The starting design is a 93-residue minibinder set against a GRAM domain-containing protein from Curtobacterium.

Target sequence: MNGSRGDAERERLDAALLAEEVVLSVAEAKTIIPSTKGLLAITAARVIYTSKRRSWTADLHQAATVSLTRERSRGTIRITSASHVEVFSAKWDAASDLVNVLLTQQAALAEASP

Starting design: MSLKERAKEKIKEIAEESGAEIISITDGENISVKIRLKNPDGEKAKPYEADFRIDDGRRIRYLDVTYINDKDAPDIAKIFMRMADEIEKILRE

Modelled complex:
């Protein structure tokens, strides 16, 4: 990753974080329609996507389903929350890690708020 | 032994090692695997299903799984992802 290009991507992500919010997992990801390259991140409470063109967030507590599809070296993550479906493409290892962290944090939130 | 048969054997091995019960393994366009975690208190855990597509003479094309917000989902995800990784190793021999 080019240093200055990576710095700009990370700066956009950092600007989208809440105070004291820590990124637990992050990777480059593309949206599908339109295809836009950005960063997809998981925190203890949220899923965050940022790019030059848009940003999107969802509370982990409110994500109803998460689908993970692998085709060769690429992973597709589909997150359904309320009336929204967002679809992301990333390298398989990154997609796998993002989903593992997401599910773990989602389960931890459920335990903390019975 | 065909690639699908080897994949099914690996799936069974991983489920047993991971403390998961196999509810079904079915063959069709995909190998569909339904599992659940073994629950020591006797209550049956919620089942999860994964689809693995394997063509003879070709590499595995996909894993496809949907997770819901459930306490078992993180552990199930690790099991299915390990199955996908181990099947890929078989295909690369």
């Amino acid at each position: 990753m080019n240093g200055s290009r990576g710095d700009a991507e990370r700066e956009r992500l950092d600007a989208a974080l809440l105070a004291e919010e820590v990124v637990l997992s992050v990777a480059e990801a593309k949206t599908i329609i339109p295809s836009t390259k950005g960063l997809l991140a998981i925190t203890a409470a949220r899923v965050i996507y940022t790019s030059k063109r848009r940003s999107w967030t969802a509370d982990l507590h409110q994500a109803a389903t998460v689908s993970l599809t692998r085709e060769r070296s690429r992973g597709t993550i589909r997150i359904t929350s309320a009336s929204h479906v967002e679809v992301f493409s990333a390298k398989w290892d990154a997609a796998s890690d993002l989903v593992n962290v997401l599910l773990t944090q989602q389960a931890a939130l459920a335990e903390a708020s019975p | 032994m065909s690639l699908k048969e080897r994949a099914k054997e690996k799936i069974k091995e991983i489920a047993e090692e991971s403390g998961a019960e196999i509810i079904s393994i079915t063959d069709g366009e995909n190998i569909s695997v339904k599992i659940r975690l073994k629950n020591p208190d006797g209550e049956k855990a919620k089942p999860y299903e994964a689809d693995f597509r394997i063509d003879d003479g070709r590499r595995i094309r996909y894993l496809d799984v949907t997770y819901i917000n459930d306490k078992d989902a993180p552990d199930i995800a690790k099991i299915f992802m390990r199955m996908a990784d181990e099947i890929e190793k078989i295909l690369r021999e």

The binder's fourth strand pairs with a target strand through backbone hydrogen bonds: binder Leu63, Val65 and Tyr67 meet target Arg70, Leu68 and Val66, respectively. The binder's second helix lies against the target helix bearing Asn100 and Leu103, while binder Asp85 and Glu88 form salt bridges with target Arg70.

All structures and binding outcomes here are computed, not measured. Each trial modifies the template, meaning the best design so far, and is compared with it.

## Trial 1: L63I and E88D

Binder Leu63 bonds to target Arg70 and touches Trp92; binder Glu88 also engages Arg70. The double substitution is a poorer predicted binder and is dropped. Asp88 keeps the salt bridge, but Ile63 loses both leucine contacts and only grazes target Thr69. Weakened strand pairing may be responsible, though neither change is tested alone.

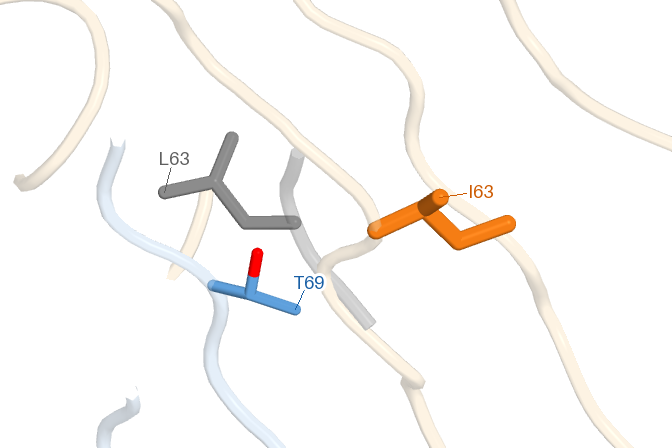
L63I near target Thr69, with the old binder overlaid on the new pose, the old side chain gray, the new one orange and target residues blue. Each close-up shows one of several predicted models, with close polar atoms joined by dashes; the description keeps to bonds found in a majority of the models.

## Trial 2: R61E and Y67I

Binder Arg61 skims target residues 70 to 72, while binder Tyr67 bonds to target Val66 and rests against Val99 and Leu103. Predicted affinity is far lower, so the template stands. Glu61 meets target Arg70, and Ile67 touches target Thr65, Val66, Leu103 and Gln106. Binder Leu63 switches backbone partner from target Arg70 to Leu68, suggesting that the strands slip out of register.

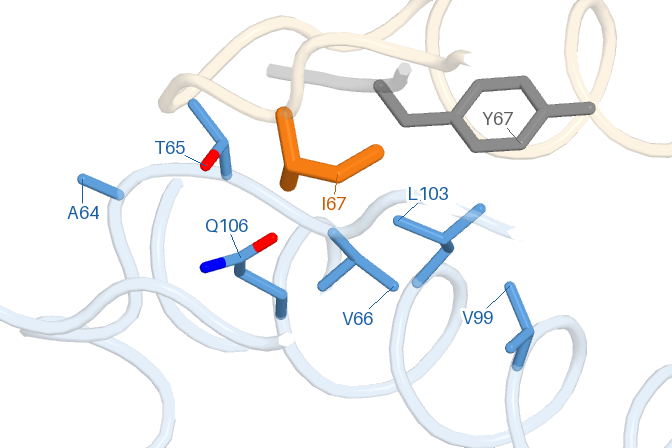
Y67I among target Thr65, Val66, Val99, Leu103 and Gln106.

## Trial 3: Y62K and A77L

Binder Tyr62 leans on target Thr69, and helical Ala77 hardly reaches target Asn100 and Leu103. This pair makes a better predicted binder and becomes the template. Lys62 extends to target Glu71, and Leu77 settles against Asn100 and Leu103, although binder Leu63 loses target Trp92. Complementary charge, fuller packing or both could explain the gain.

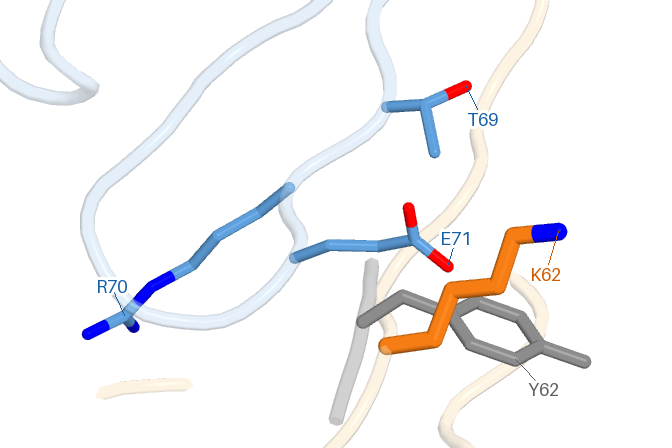
Y62K beside target Thr69, Arg70 and Glu71.

## Trial 4: V65A

Binder Val65 pairs through its backbone with target Leu68. With alanine, predicted affinity is higher, and the substitution is kept. The backbone bond persists, while binder Thr66 gains packing with target Ser67 and binder Leu77 with target Val99. A smaller side chain probably lets the surfaces sit closer.

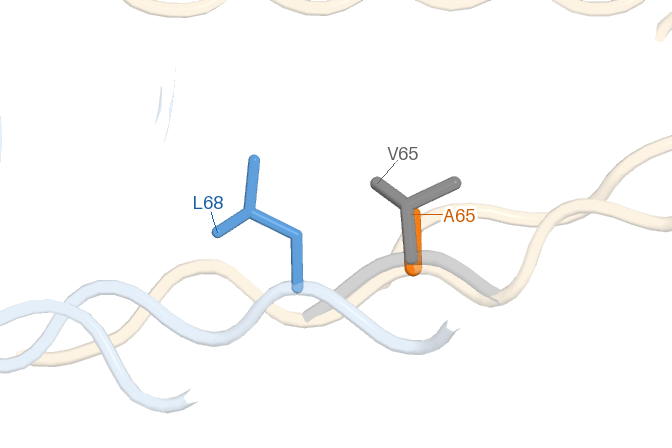
V65A opposite target Leu68.

## Trial 5: Y67N

Binder Tyr67 now bonds to target Val66 and covers Leu103. Asparagine gives a much poorer predicted binder and is discarded. The complex cannot be modelled reliably, so its contacts are unknown. A short polar group is presumably ill suited to this nonpolar patch.

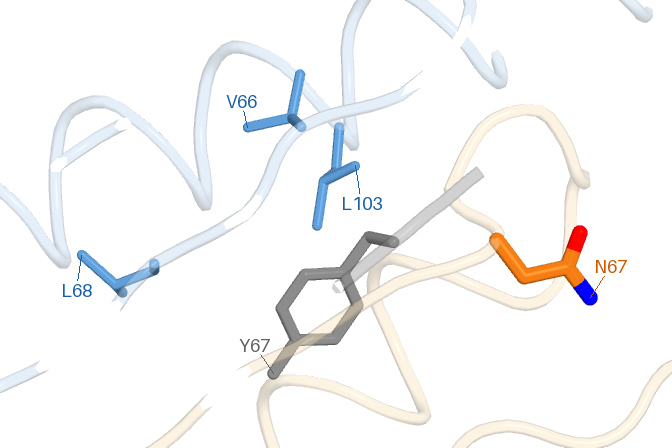
Y67N with target Val66, Leu68 and Leu103.

## Trial 6: R61F and L77R

Binder Arg61 sits near the similarly charged target Arg72; binder Leu77 touches target Val99, Asn100 and Leu103. Predicted affinity is about the same, and the template stays. Phe61 finds no lasting partner, while Arg77 hydrogen-bonds to Asn100 and still touches Leu103. Its long aliphatic stem may stand in for leucine.

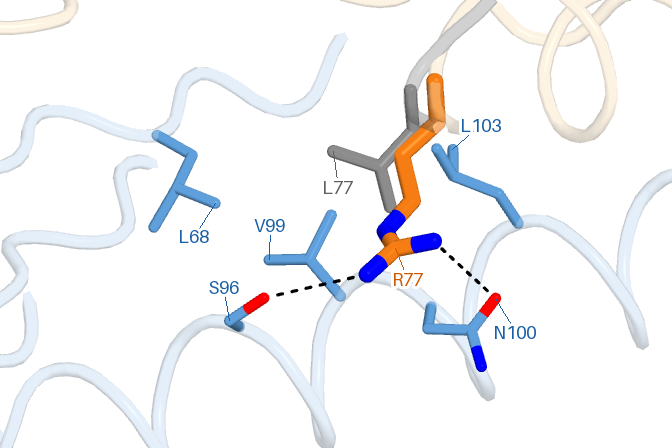
L77R near target Ser96, Val99, Asn100 and Leu103.

## Trial 7: N69H

Binder Asn69, in the loop after the fourth strand, rests against target Gln106. Histidine leaves predicted affinity essentially unchanged and is not adopted. It adds contact with target His61 and a hydrogen bond to the Gln106 backbone, so extra contacts need not bring a benefit.

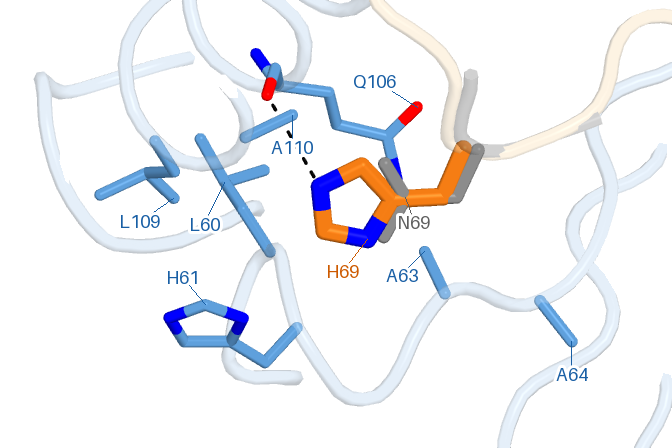
N69H near target His61, Ala63, Ala64 and Gln106.

## Trial 8: P74N

Binder Pro74, in the second helix, nestles against target Leu103, Thr104 and Ala107. Predicted affinity is much lower with asparagine, so proline remains. Asn74 hydrogen-bonds to target Asn100 and Thr104 but loses Ala107. These bonds, which compete with water, probably cannot replace a rigid nonpolar ring.

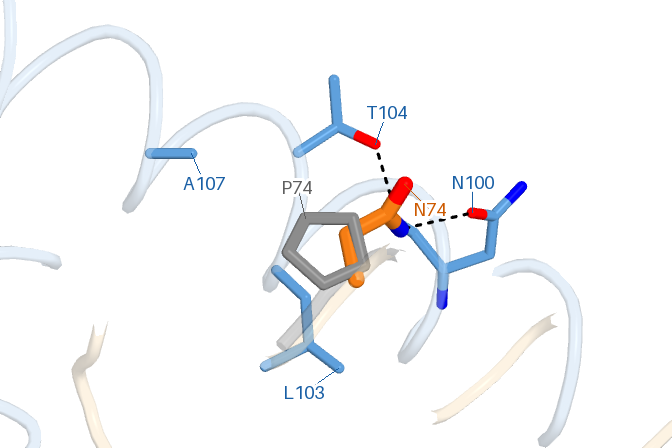
P74N facing target Asn100, Leu103, Thr104 and Ala107.

## Trial 9: N69I

Isoleucine replaces binder Asn69, the neighbor of target Gln106. The result is a far poorer predicted binder, and it is set aside. Ile69 adds target Ala63 and Ala64, but binder Thr66 loses target Thr65 and its hydrogen bond to Ser67. Branching near the backbone may strain the loop and disturb the adjoining strand.

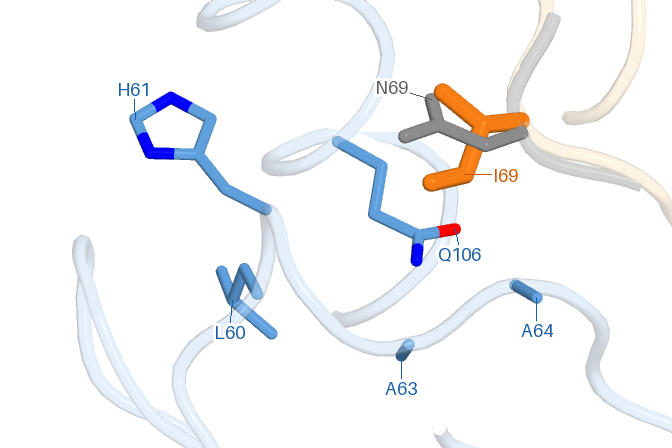
N69I near target Ala63, Ala64 and Gln106.

## Trial 10: Y67F

This substitution removes the hydroxyl from binder Tyr67, which meets target Val66 and Leu103. Predicted affinity holds level, and tyrosine stays. Phe67 preserves both contacts, suggesting that the ring matters and the hydroxyl is dispensable.

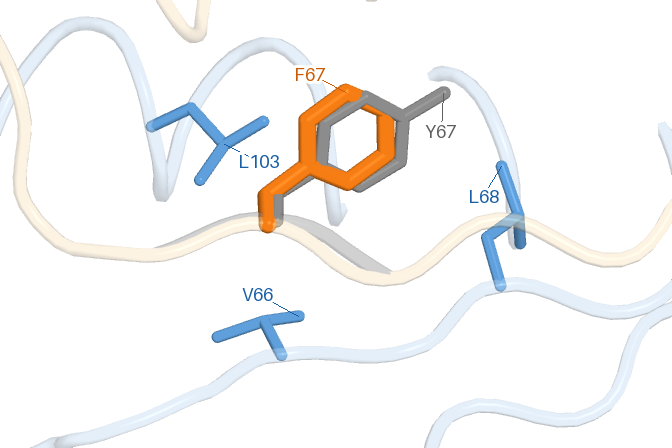
Y67F with target Val66, Leu68 and Leu103.

## Trial 11: N69T

Threonine takes the place of binder Asn69 beside target Gln106. Predicted affinity is far lower, and the template is retained. The Gln106 contact survives, and the loss of packing between binder Asp64 and target Thr69 explains little. Threonine, like isoleucine and unlike asparagine or histidine, branches at its beta carbon, so loop geometry is a plausible cause.

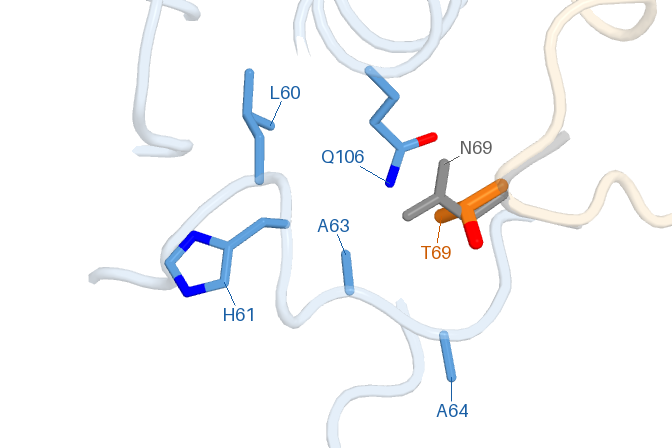
N69T near target His61, Ala63, Ala64 and Gln106.

## Trial 12: L77Q

Binder Leu77 lies across target Val99, Asn100 and Leu103. Glutamine makes a comparable predicted binder and is not carried forward. It gives up Val99, keeps the other two, and hydrogen-bonds to target Ser96 and Asn100. This partly polar surface seems to accept hydrogen bonds in exchange for some packing.

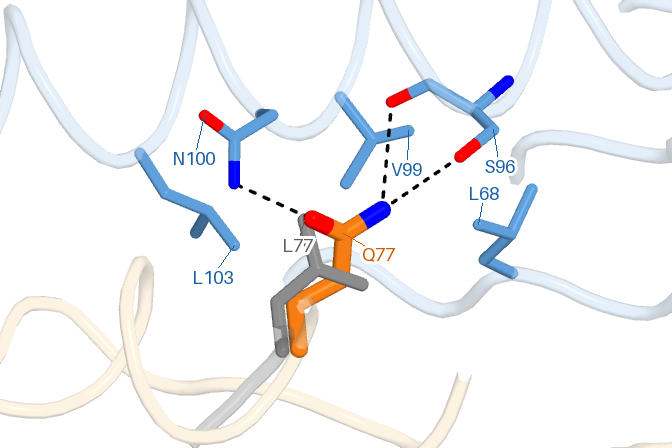
L77Q near target Ser96, Val99, Asn100 and Leu103.

## Trial 13: L63A

Binder Leu63 retains its backbone bond to target Arg70 but no longer reaches Trp92. The alanine variant is a better predicted binder and becomes the template. The bond remains and no contact is added, so the cause is uncertain. Trimming an underused side chain may ease strand pairing.

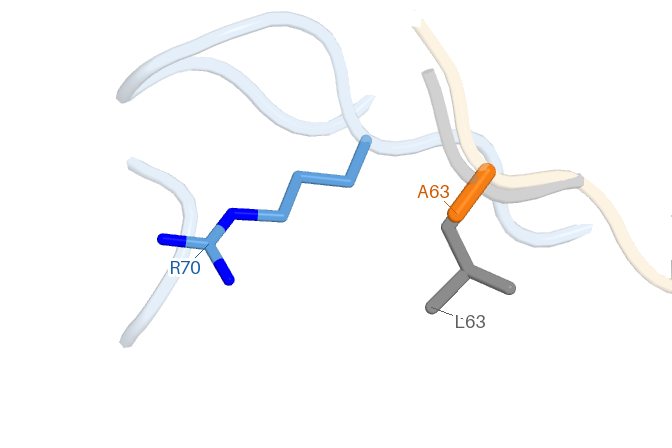
L63A opposite target Arg70.

## Trial 14: R58P

Binder Arg58 occupies a loop and has no consistent target partner. With proline, predicted affinity scarcely moves, and the template stands. Pro58 also stays clear of the target, which probably explains the tolerance.

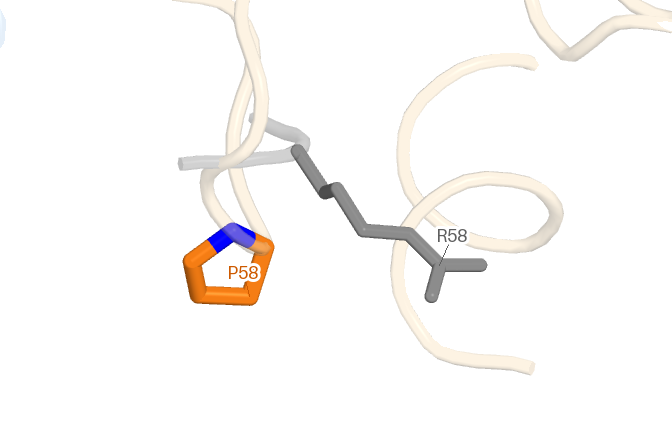
R58P, with the old binder overlaid on the new pose and no target residue close enough to draw.

## Trial 15: I68G and F80Y

Binder Ile68, on the fourth strand, brushes target Ala64, Thr65 and Gln106; helical Phe80 makes no persistent target contact. Together the substitutions give lower predicted affinity and are dropped. Gly68 only grazes the target, Tyr80 stays away, and binder Thr66 loses target Thr65. Glycine may loosen the strand, or the new hydroxyl may disturb the fold; the trial cannot separate them.

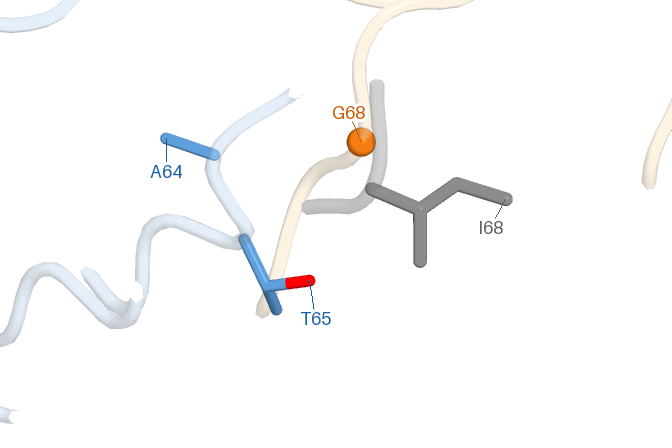
I68G beside target Ala64 and Thr65.

## Trial 16: A65K

Binder Ala65 bonds to target Leu68 in the middle of the paired strands. Lysine yields a much poorer predicted binder and is discarded. No dependable binding arrangement emerges. Since alanine also outperforms valine, this site probably has little room, particularly for a long, charged side chain.

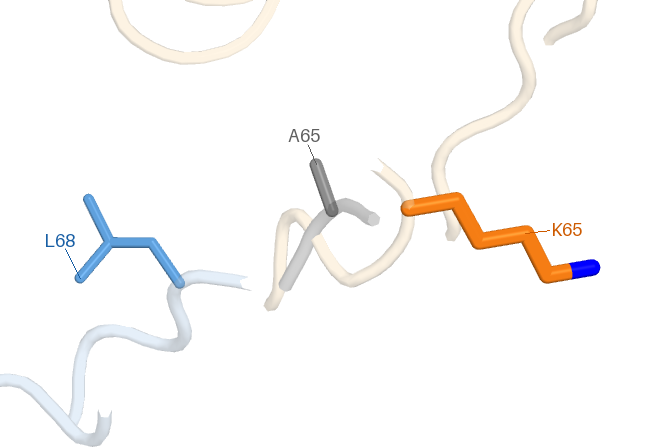
A65K with target Leu68.

## Trial 17: D64H and T66E

Binder Asp64 hydrogen-bonds to target Thr69, while binder Thr66 touches target Thr65 and hydrogen-bonds to Ser67. Predicted affinity is similar, so neither substitution is adopted. His64 still bonds to Thr69, and Glu66 bonds to Thr65 while touching Ser67. These target hydroxyls appear to accept varied polar partners.

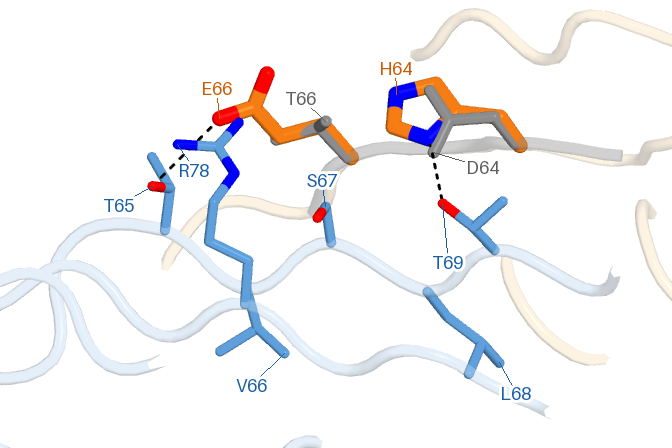
T66E and D64H across from target Thr65, Ser67 and Thr69.

## Trial 18: Y67I

Isoleucine alone now replaces binder Tyr67, the partner of target Val66 and Leu103. Predicted affinity is far lower, and the template stays. Ile67 keeps both contacts, but binder Thr66 loses target Thr65 and Ser67. Hydrophobicity seems insufficient: a flat ring may be needed to seat the strand. This substitution could also account for much of the loss in trial 2.

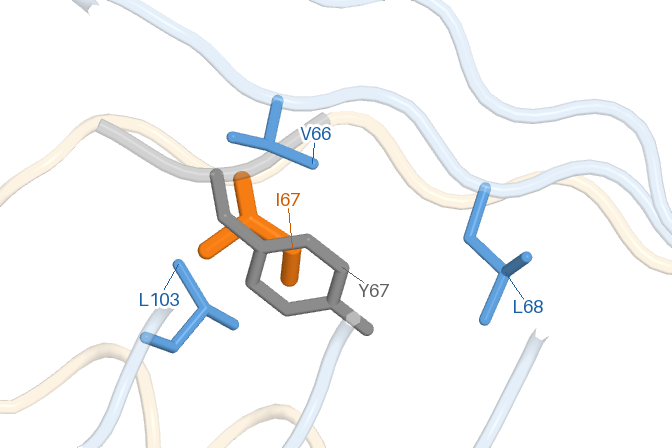
Y67I with target Val66, Leu68 and Leu103.

## What the target asks of a binder

The best design comes from trial 13 and carries Y62K, L63A, V65A and A77L. It is a far better predicted binder than the start, with a confidently modelled interface.

Final design: MSLKERAKEKIKEIAEESGAEIISITDGENISVKIRLKNPDGEKAKPYEADFRIDDGRRIRKADATYINDKDAPDILKIFMRMADEIEKILRE

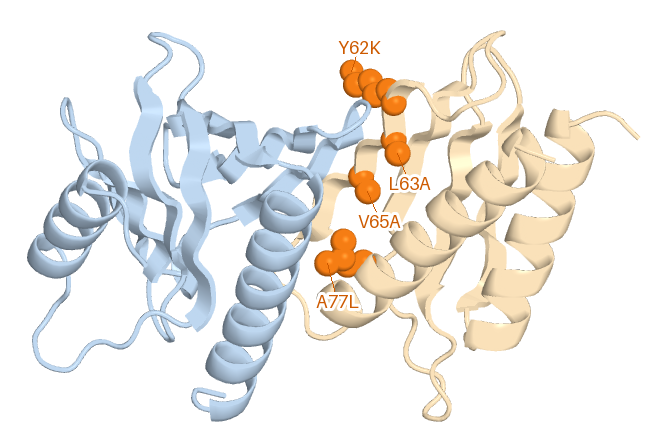
The whole final complex, with the target pale blue, the binder pale orange and side chains that differ from the start as orange spheres.

The predictions favor a strand paired in register with target Val66, Leu68 and Arg70, with small alanines at binder positions 63 and 65 and an aromatic ring at 67 against target Leu103. Polar residues at binder 64 and 66 suit the target's hydroxyls. Lysine at binder 62 lies beside target Glu71, though its benefit is not separated from that of A77L.

On the binder's helix, they favor proline at 74 against target Leu103, Thr104 and Ala107. Position 77 accepts leucine, glutamine or, with R61F, arginine, all long enough to reach target Asn100 and Leu103. Binder Glu88 maintains its salt bridge with target Arg70, and binder loop position 69 takes asparagine or histidine beside target Gln106.

The binder changes to avoid, according to the predictions, are bulk or charge at 65, loss of the ring at 67, beta branching at 69, and trading Pro74 for asparagine's hydrogen bonds.